# Nanobody Mutations Against MepB

The target is MepB protein from Bacillales; the sequence shown may be one domain of it.

Target sequence: MKDFYRTLSFMNETIYRPIGLLIGNIQAEEQNAKYKAGTFQLSHKTIRFRVANNTPNKIGQFVAVWKKDDENKNRPYTYDEALDLLVVTVFKNRYEYGQFIFPKDILLKNNLLKTDSTEGKMGFRVYPEWDRPESSQGLKTQKWQLRYFIDMKEKKRTELLKWFGQ

Starting nanobody (VHH) sequence: QVQLQESGGGLVQSGGSLRLSCAASRNIGTFSVMGWYRQAPGNQRELVASITSEGSAYYVDSVKGRFTISRDIAENTVYLQMNSLNPEDTAVYYCKGALIRDGSLTAYWGKGTQVTVSS

Everything below, structures and outcomes alike, is computed by a model and not measured in a laboratory. Residues are numbered sequentially along each chain as shown, not by an antibody numbering scheme.

## Candidate 1: I100S

Binder residue I100 sits in CDR3. In the starting design, the first running best, its greasy side chain packs against N25 and Q27, two polar residues in a target loop. The mutation puts a small, polar serine there.

The calculation strongly disfavors I100S, and the running best stays as it is. The model no longer settles on a reliable placement, so no new contacts can be read for S100. A likely reason is that serine is too small to replace the surface that isoleucine buries.

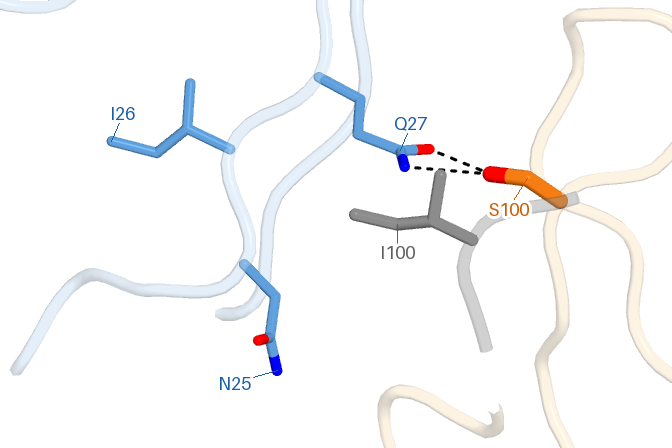
Close-up of I100S, with the old side chain in gray, the new one in orange and target residues N25, I26 and Q27 in blue. Only one of the repeated predictions is pictured each time, with dashes for its possible hydrogen bonds; a bond that most other predictions lack is treated as absent in the text.

## Candidate 2: Y58I/I100L

This candidate carries two mutations. Binder residue Y58, in CDR2, packs its aromatic ring on H44, in a target loop. I100 is the CDR3 residue that rests on N25 and Q27. Y58I removes a ring and a hydroxyl; I100L keeps the side chain greasy and of equal size but changes its shape.

The pair is expected to be a much weaker binder, and neither change is kept. The model gives no trustworthy arrangement, so the contacts of I58 and L100 remain unknown. The loss of the tyrosine ring may contribute, but the two mutations arrive together and the blame cannot be divided between them.

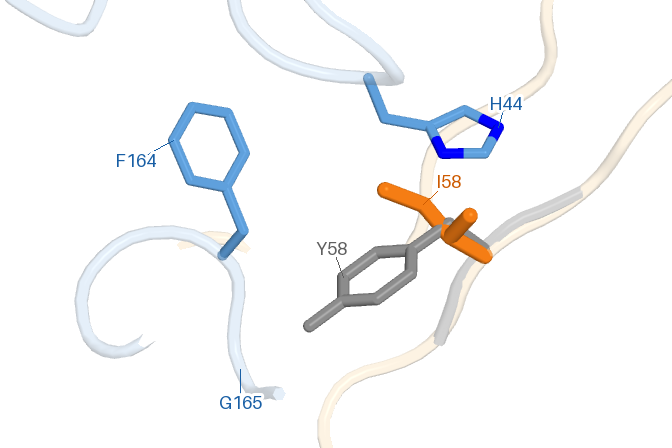
Close-up of Y58I, the variant laid onto the earlier design's pose, with target residues H44, F164 and G165.

## Candidate 3: G103K

Binder residue G103 is in CDR3, lightly grazing Q27, A28 and E29 in a target loop. Having no side chain, glycine takes up almost no room and gives the backbone unusual freedom. The mutation to lysine adds a long, positively charged side chain.

The predicted effect is negative, by a plain margin, so G103 stays. The binder now sits differently on the target, and the backbone of K103 hydrogen-bonds to target residue K114. The added bulk at a formerly bare position may have helped push the binder out of its earlier placement. Because the whole arrangement moves, a residue-by-residue comparison says little here.

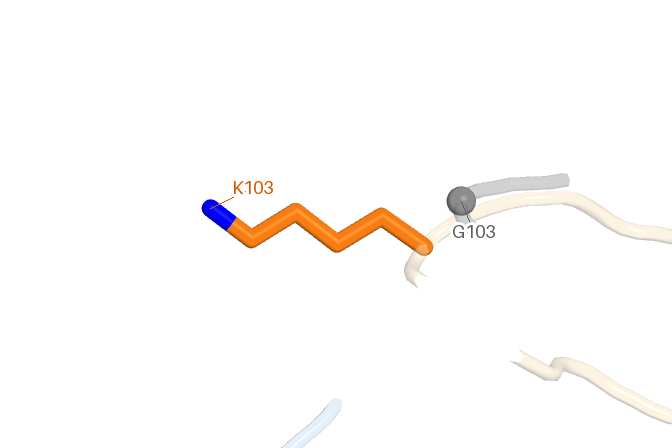
Close-up of G103K, the old binder laid onto the new pose, with no target residue close enough to be drawn.

## Candidate 4: S104D

Next to G103, binder residue S104 hydrogen-bonds to E29 and packs against it. E29 is an acidic residue in a target loop. The mutation exchanges the small, neutral serine for aspartate, which is normally negatively charged.

Predicted affinity decreases sharply, and the running best is unchanged. No dependable contacts can be assigned to D104. The probable reason is charge: aspartate would bring a second negative group toward E29, where serine offered a neutral partner.

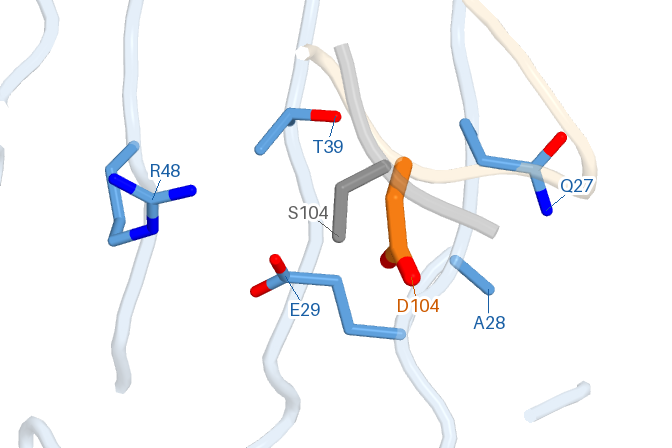
Close-up of S104D, the variant laid onto the earlier design's pose, with target residues Q27, A28, E29, T39 and R48.

## Candidate 5: G103F/A107N

Two CDR3 positions change at once. G103 again starts with only light contact to Q27, A28 and E29, while A107 lightly touches D80, in a target helix, and L83, in the loop that follows. G103F installs a large aromatic ring; A107N replaces a small methyl group with a longer, polar amide.

This combination is disfavored by a wide margin, and both original residues remain. The model has no firm placement for it, hence no usable new contacts. Both mutations add bulk where the binder had small residues, which may be the difficulty, but this candidate cannot show which one matters more.

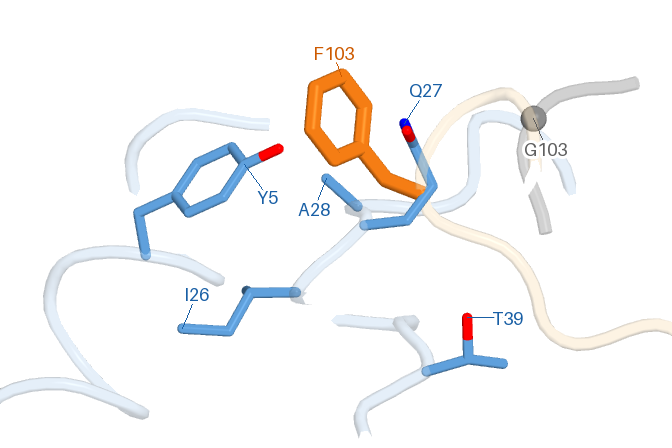
Close-up of G103F, the variant laid onto the earlier design's pose, with target residues Y5, I26, Q27, A28 and T39.

## Candidate 6: V33H

Binder residue V33 belongs to CDR1. It lies lightly against Q41 and T46, both in target strands, and H44, in the loop between them. The mutation replaces a compact, greasy side chain with histidine, which is larger, polar and aromatic.

V33H is predicted to be a far weaker binder, so valine stays in the running best. The modelled complex is too uncertain to assign contacts to H33. One plausible explanation is that the larger, more polar ring is poorly accommodated in the space valine occupies.

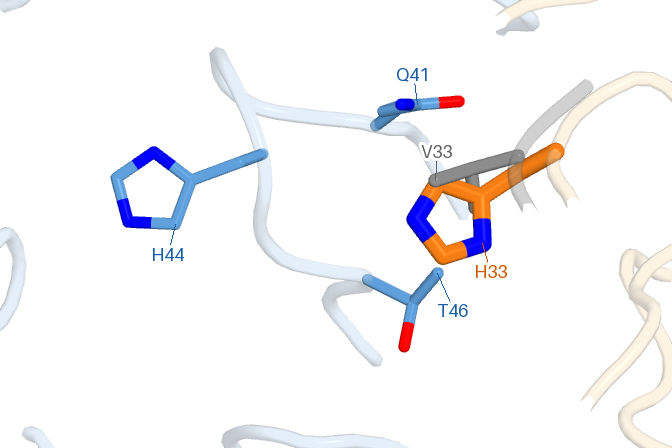
Close-up of V33H, with target residues Q41, H44 and T46.

## Candidate 7: S56Q

Binder residue S56 is in CDR2 and makes only slight contact with H44 of the target. Glutamine keeps the position polar and uncharged but is considerably longer than serine.

The calculation again comes out heavily against the mutation, and S56 is retained. There is no reliable view of what Q56 would touch. Since polarity is conserved, the extra length is the likelier problem.

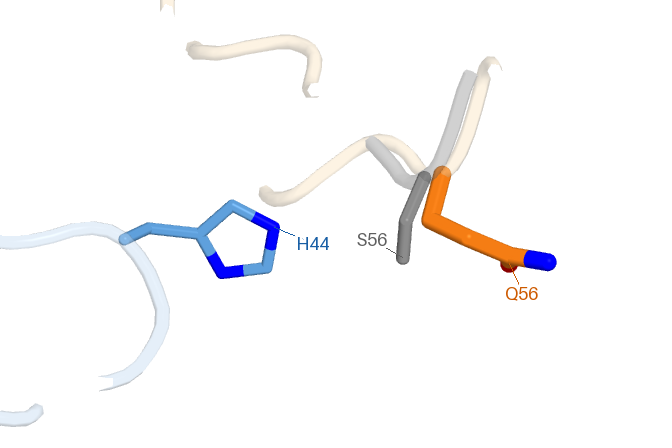
Close-up of S56Q, the variant laid onto the earlier design's pose, with target residue H44.

## Candidate 8: S50T/Y58I

Both mutations lie in CDR2 and both old residues meet H44: S50 lightly, Y58 by packing its ring there. S50T adds one methyl group while keeping the hydroxyl. Y58I is the same change seen in candidate 2, now with a different partner.

The predicted effect is strongly negative, and neither mutation is carried forward. Yet T50 gains a hydrogen bond to H44, and I58 still packs on that same residue. These contacts do not explain the result. Y58I has now appeared in two strongly disfavored pairs, which is suggestive, but neither pair isolates it.

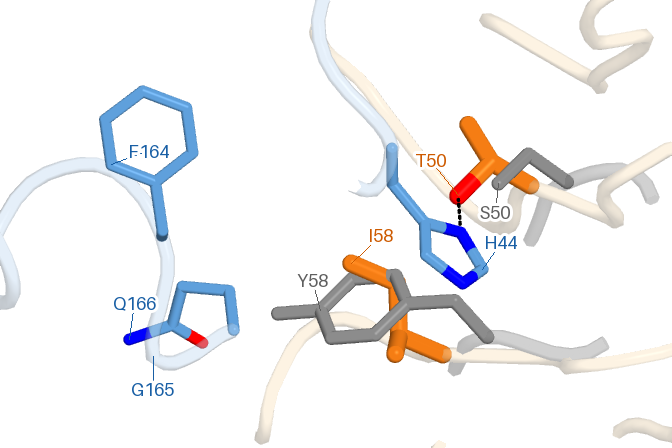
Close-up of Y58I/S50T, with target residues H44, F164, G165 and Q166.

## Candidate 9: Y58K/S104G

Here a CDR2 mutation joins one in CDR3. Y58 packs on H44; S104 hydrogen-bonds to E29 and packs on it. Y58K swaps the aromatic ring for a long, flexible, positively charged chain. S104G removes the side chain altogether.

The pair is favored by the calculation and becomes the new running best, so K58 and G104 are both carried forward. K58 still packs on H44, and its side chain adds a hydrogen bond to the backbone of F164, in a target helix. G104 gives up the contacts with E29 and only skims Q27 and T39. Elsewhere, binder residue T52 now packs on H44 and S56 hydrogen-bonds to it, while three contacts disappear: Y37 to D84, Q44 to D105, and the hydrogen bond from K96 to T46.

The reach of lysine to F164 probably helps, but the credit belongs to the pair, because neither mutation is tested alone.

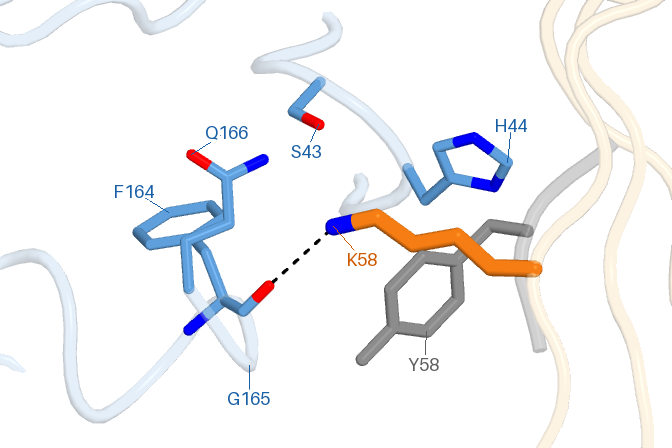
Close-up of Y58K, with target residues S43, H44, F164, G165 and Q166.

## Candidate 10: S56N

In the new running best, S56 does more than it did at the start: it hydrogen-bonds to H44 through both its backbone and its side chain. The mutation to asparagine keeps a polar, neutral group but makes the side chain larger.

S56N is expected to be a weaker binder, and serine stays. N56 loses both hydrogen bonds to H44 and makes just a slight contact with L83. The larger amide probably does not fit beside H44 as well as the compact serine, an inference that also suits S56Q.

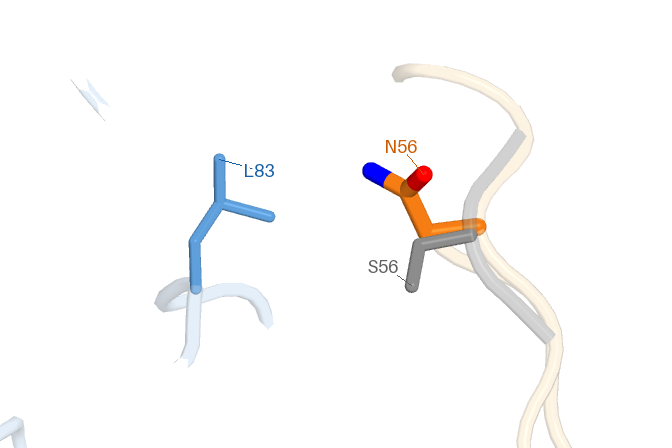
Close-up of S56N, the old binder laid onto the new pose, with target residue L83.

## Candidate 11: I100T

I100 still packs on N25 and Q27. Threonine is branched like isoleucine, but it is smaller and carries a hydroxyl.

Predicted affinity decreases, clearly though less drastically than for I100S, and I100 is kept. T100 holds on to Q27 but loses N25. Another CDR3 residue, L105, picks up packing on L83, which evidently does not make up the difference in the calculation. The reduced greasy surface at position 100 is the likely cause.

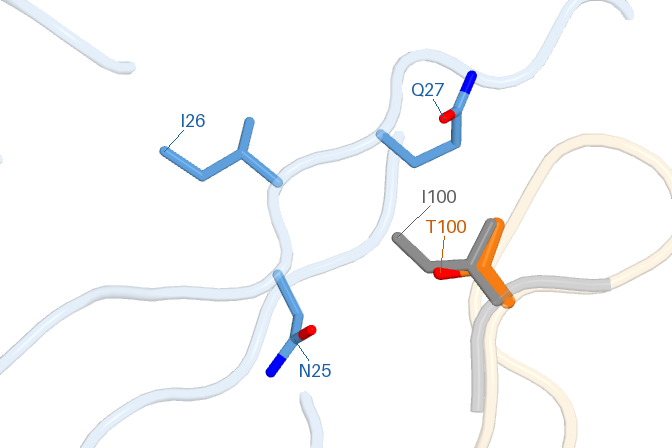
Close-up of I100T, with target residues N25, I26 and Q27.

## Candidate 12: K58T

This mutation tests position 58 by itself. K58 packs on H44 and reaches the backbone of F164 with a hydrogen bond. Threonine is polar too, but short and uncharged.

The calculation strongly disfavors the change, and the running best keeps K58. T58 still packs on H44, but the hydrogen bond to F164 is gone. S56 also loses its backbone hydrogen bond to H44, while S32, in CDR1, gains one to Q41. The simplest inference is that threonine is too short to make lysine's contact with F164.

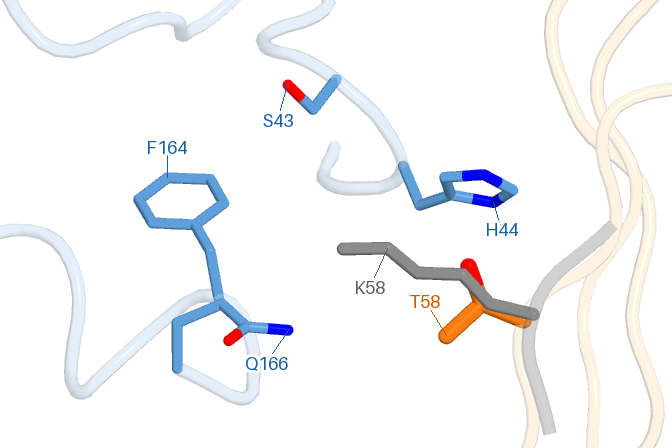
Close-up of K58T, with target residues S43, H44, F164 and Q166.

## Candidate 13: A98V

Binder residue A98, in CDR3, just brushes T46 on a target strand. Valine is also greasy, with a somewhat larger, branched side chain.

A98V is favored, and V98 enters the new running best. It packs properly on T46, where alanine made only marginal contact. There are costs: I100 no longer packs on Q27, though it keeps N25, and K96 now lies close to target residue K104, which has the same charge. A modest gain in greasy surface against T46 is the probable benefit.

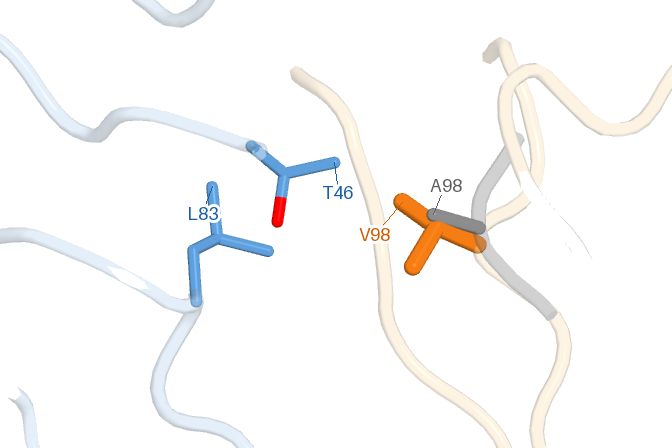
Close-up of A98V, with target residues T46 and L83.

## Candidate 14: I100F

With V98 in place, I100 packs on N25 alone. Phenylalanine remains greasy but is larger, flat and aromatic.

The predicted effect is negative and large, so isoleucine stays once more. The model offers no settled position for F100. Size is a reasonable suspect: the ring may be too bulky for this part of the interface.

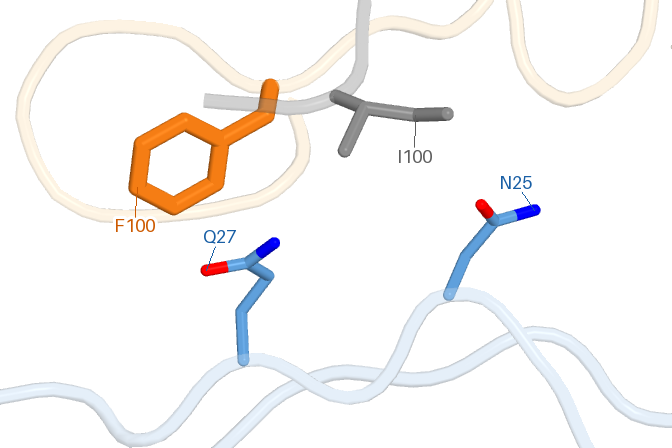
Close-up of I100F, with target residues N25 and Q27.

## Candidate 15: K96R

Binder residue K96, in CDR3, forms a salt bridge with D84 in a target loop, but also lies near the positively charged K104. Arginine preserves the positive charge and offers a broader group with more capacity for hydrogen bonding.

The calculation favors K96R, which becomes the running best. R96 keeps the salt bridge with D84 and adds a side-chain hydrogen bond to the backbone of A82. The unfavorable closeness to K104 remains. The extra hydrogen bond is the likeliest source of the predicted gain.

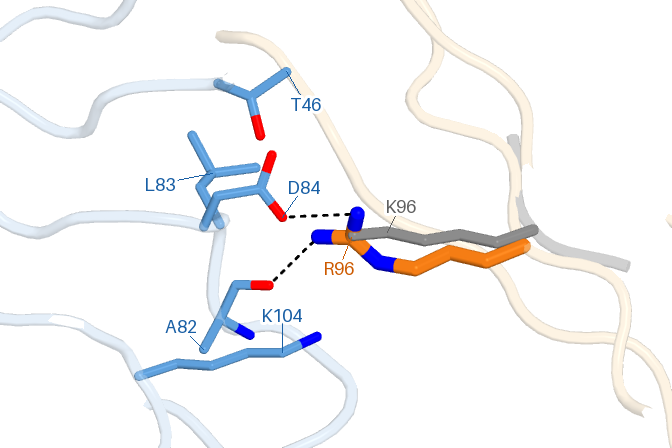
Close-up of K96R, with target residues T46, A82, L83, D84 and K104.

## The best design

The last running best is the overall best. It differs from the start by Y58K, S104G, A98V and K96R, and is predicted to be a far stronger binder than the starting design.

Final nanobody sequence: QVQLQESGGGLVQSGGSLRLSCAASRNIGTFSVMGWYRQAPGNQRELVASITSEGSAKYVDSVKGRFTISRDIAENTVYLQMNSLNPEDTAVYYCRGVLIRDGGLTAYWGKGTQVTVSS

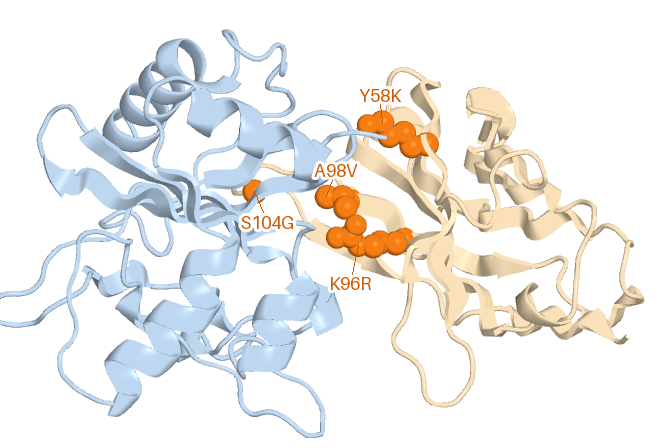
The whole final complex, with the target in pale blue, the binder in pale orange and the side chains that differ from the start as orange spheres.

## What this target wants from a binder

The predictions favor a binder that surrounds H44 with CDR2 while CDR3 engages the strands and the acidic loop. At position 58, they favor a long, positively charged side chain that packs on H44 and reaches F164. Threonine fails there in isolation; isoleucine appears only in disfavored pairs, so its own effect is less certain. At position 56, a small serine is preferred to the longer amides.

In CDR3, position 96 wants a positive charge opposite D84, with arginine favored over lysine. Position 98 benefits from compact, greasy valine against T46. Position 100 is best left as isoleucine: serine and threonine are disfavored, and so is bulky phenylalanine, while leucine is tested only alongside Y58I. L105 and the framework residues R45 and W109 are never mutated, but they hold steady contacts, L105 with T39, F40 and T46, and the other two with D80. They are sensible to preserve.

Some changes are best avoided. Negative charge at position 104, near E29, is strongly disfavored; glycine is tolerated there, at least together with Y58K. Position 103 favors glycine over lysine, and probably over phenylalanine, though that came paired with A107N. Histidine at position 33 is also disfavored, leaving compact valine against Q41 and H44. The broader lesson is to match size as well as chemistry, since a new contact alone does not guarantee a better prediction.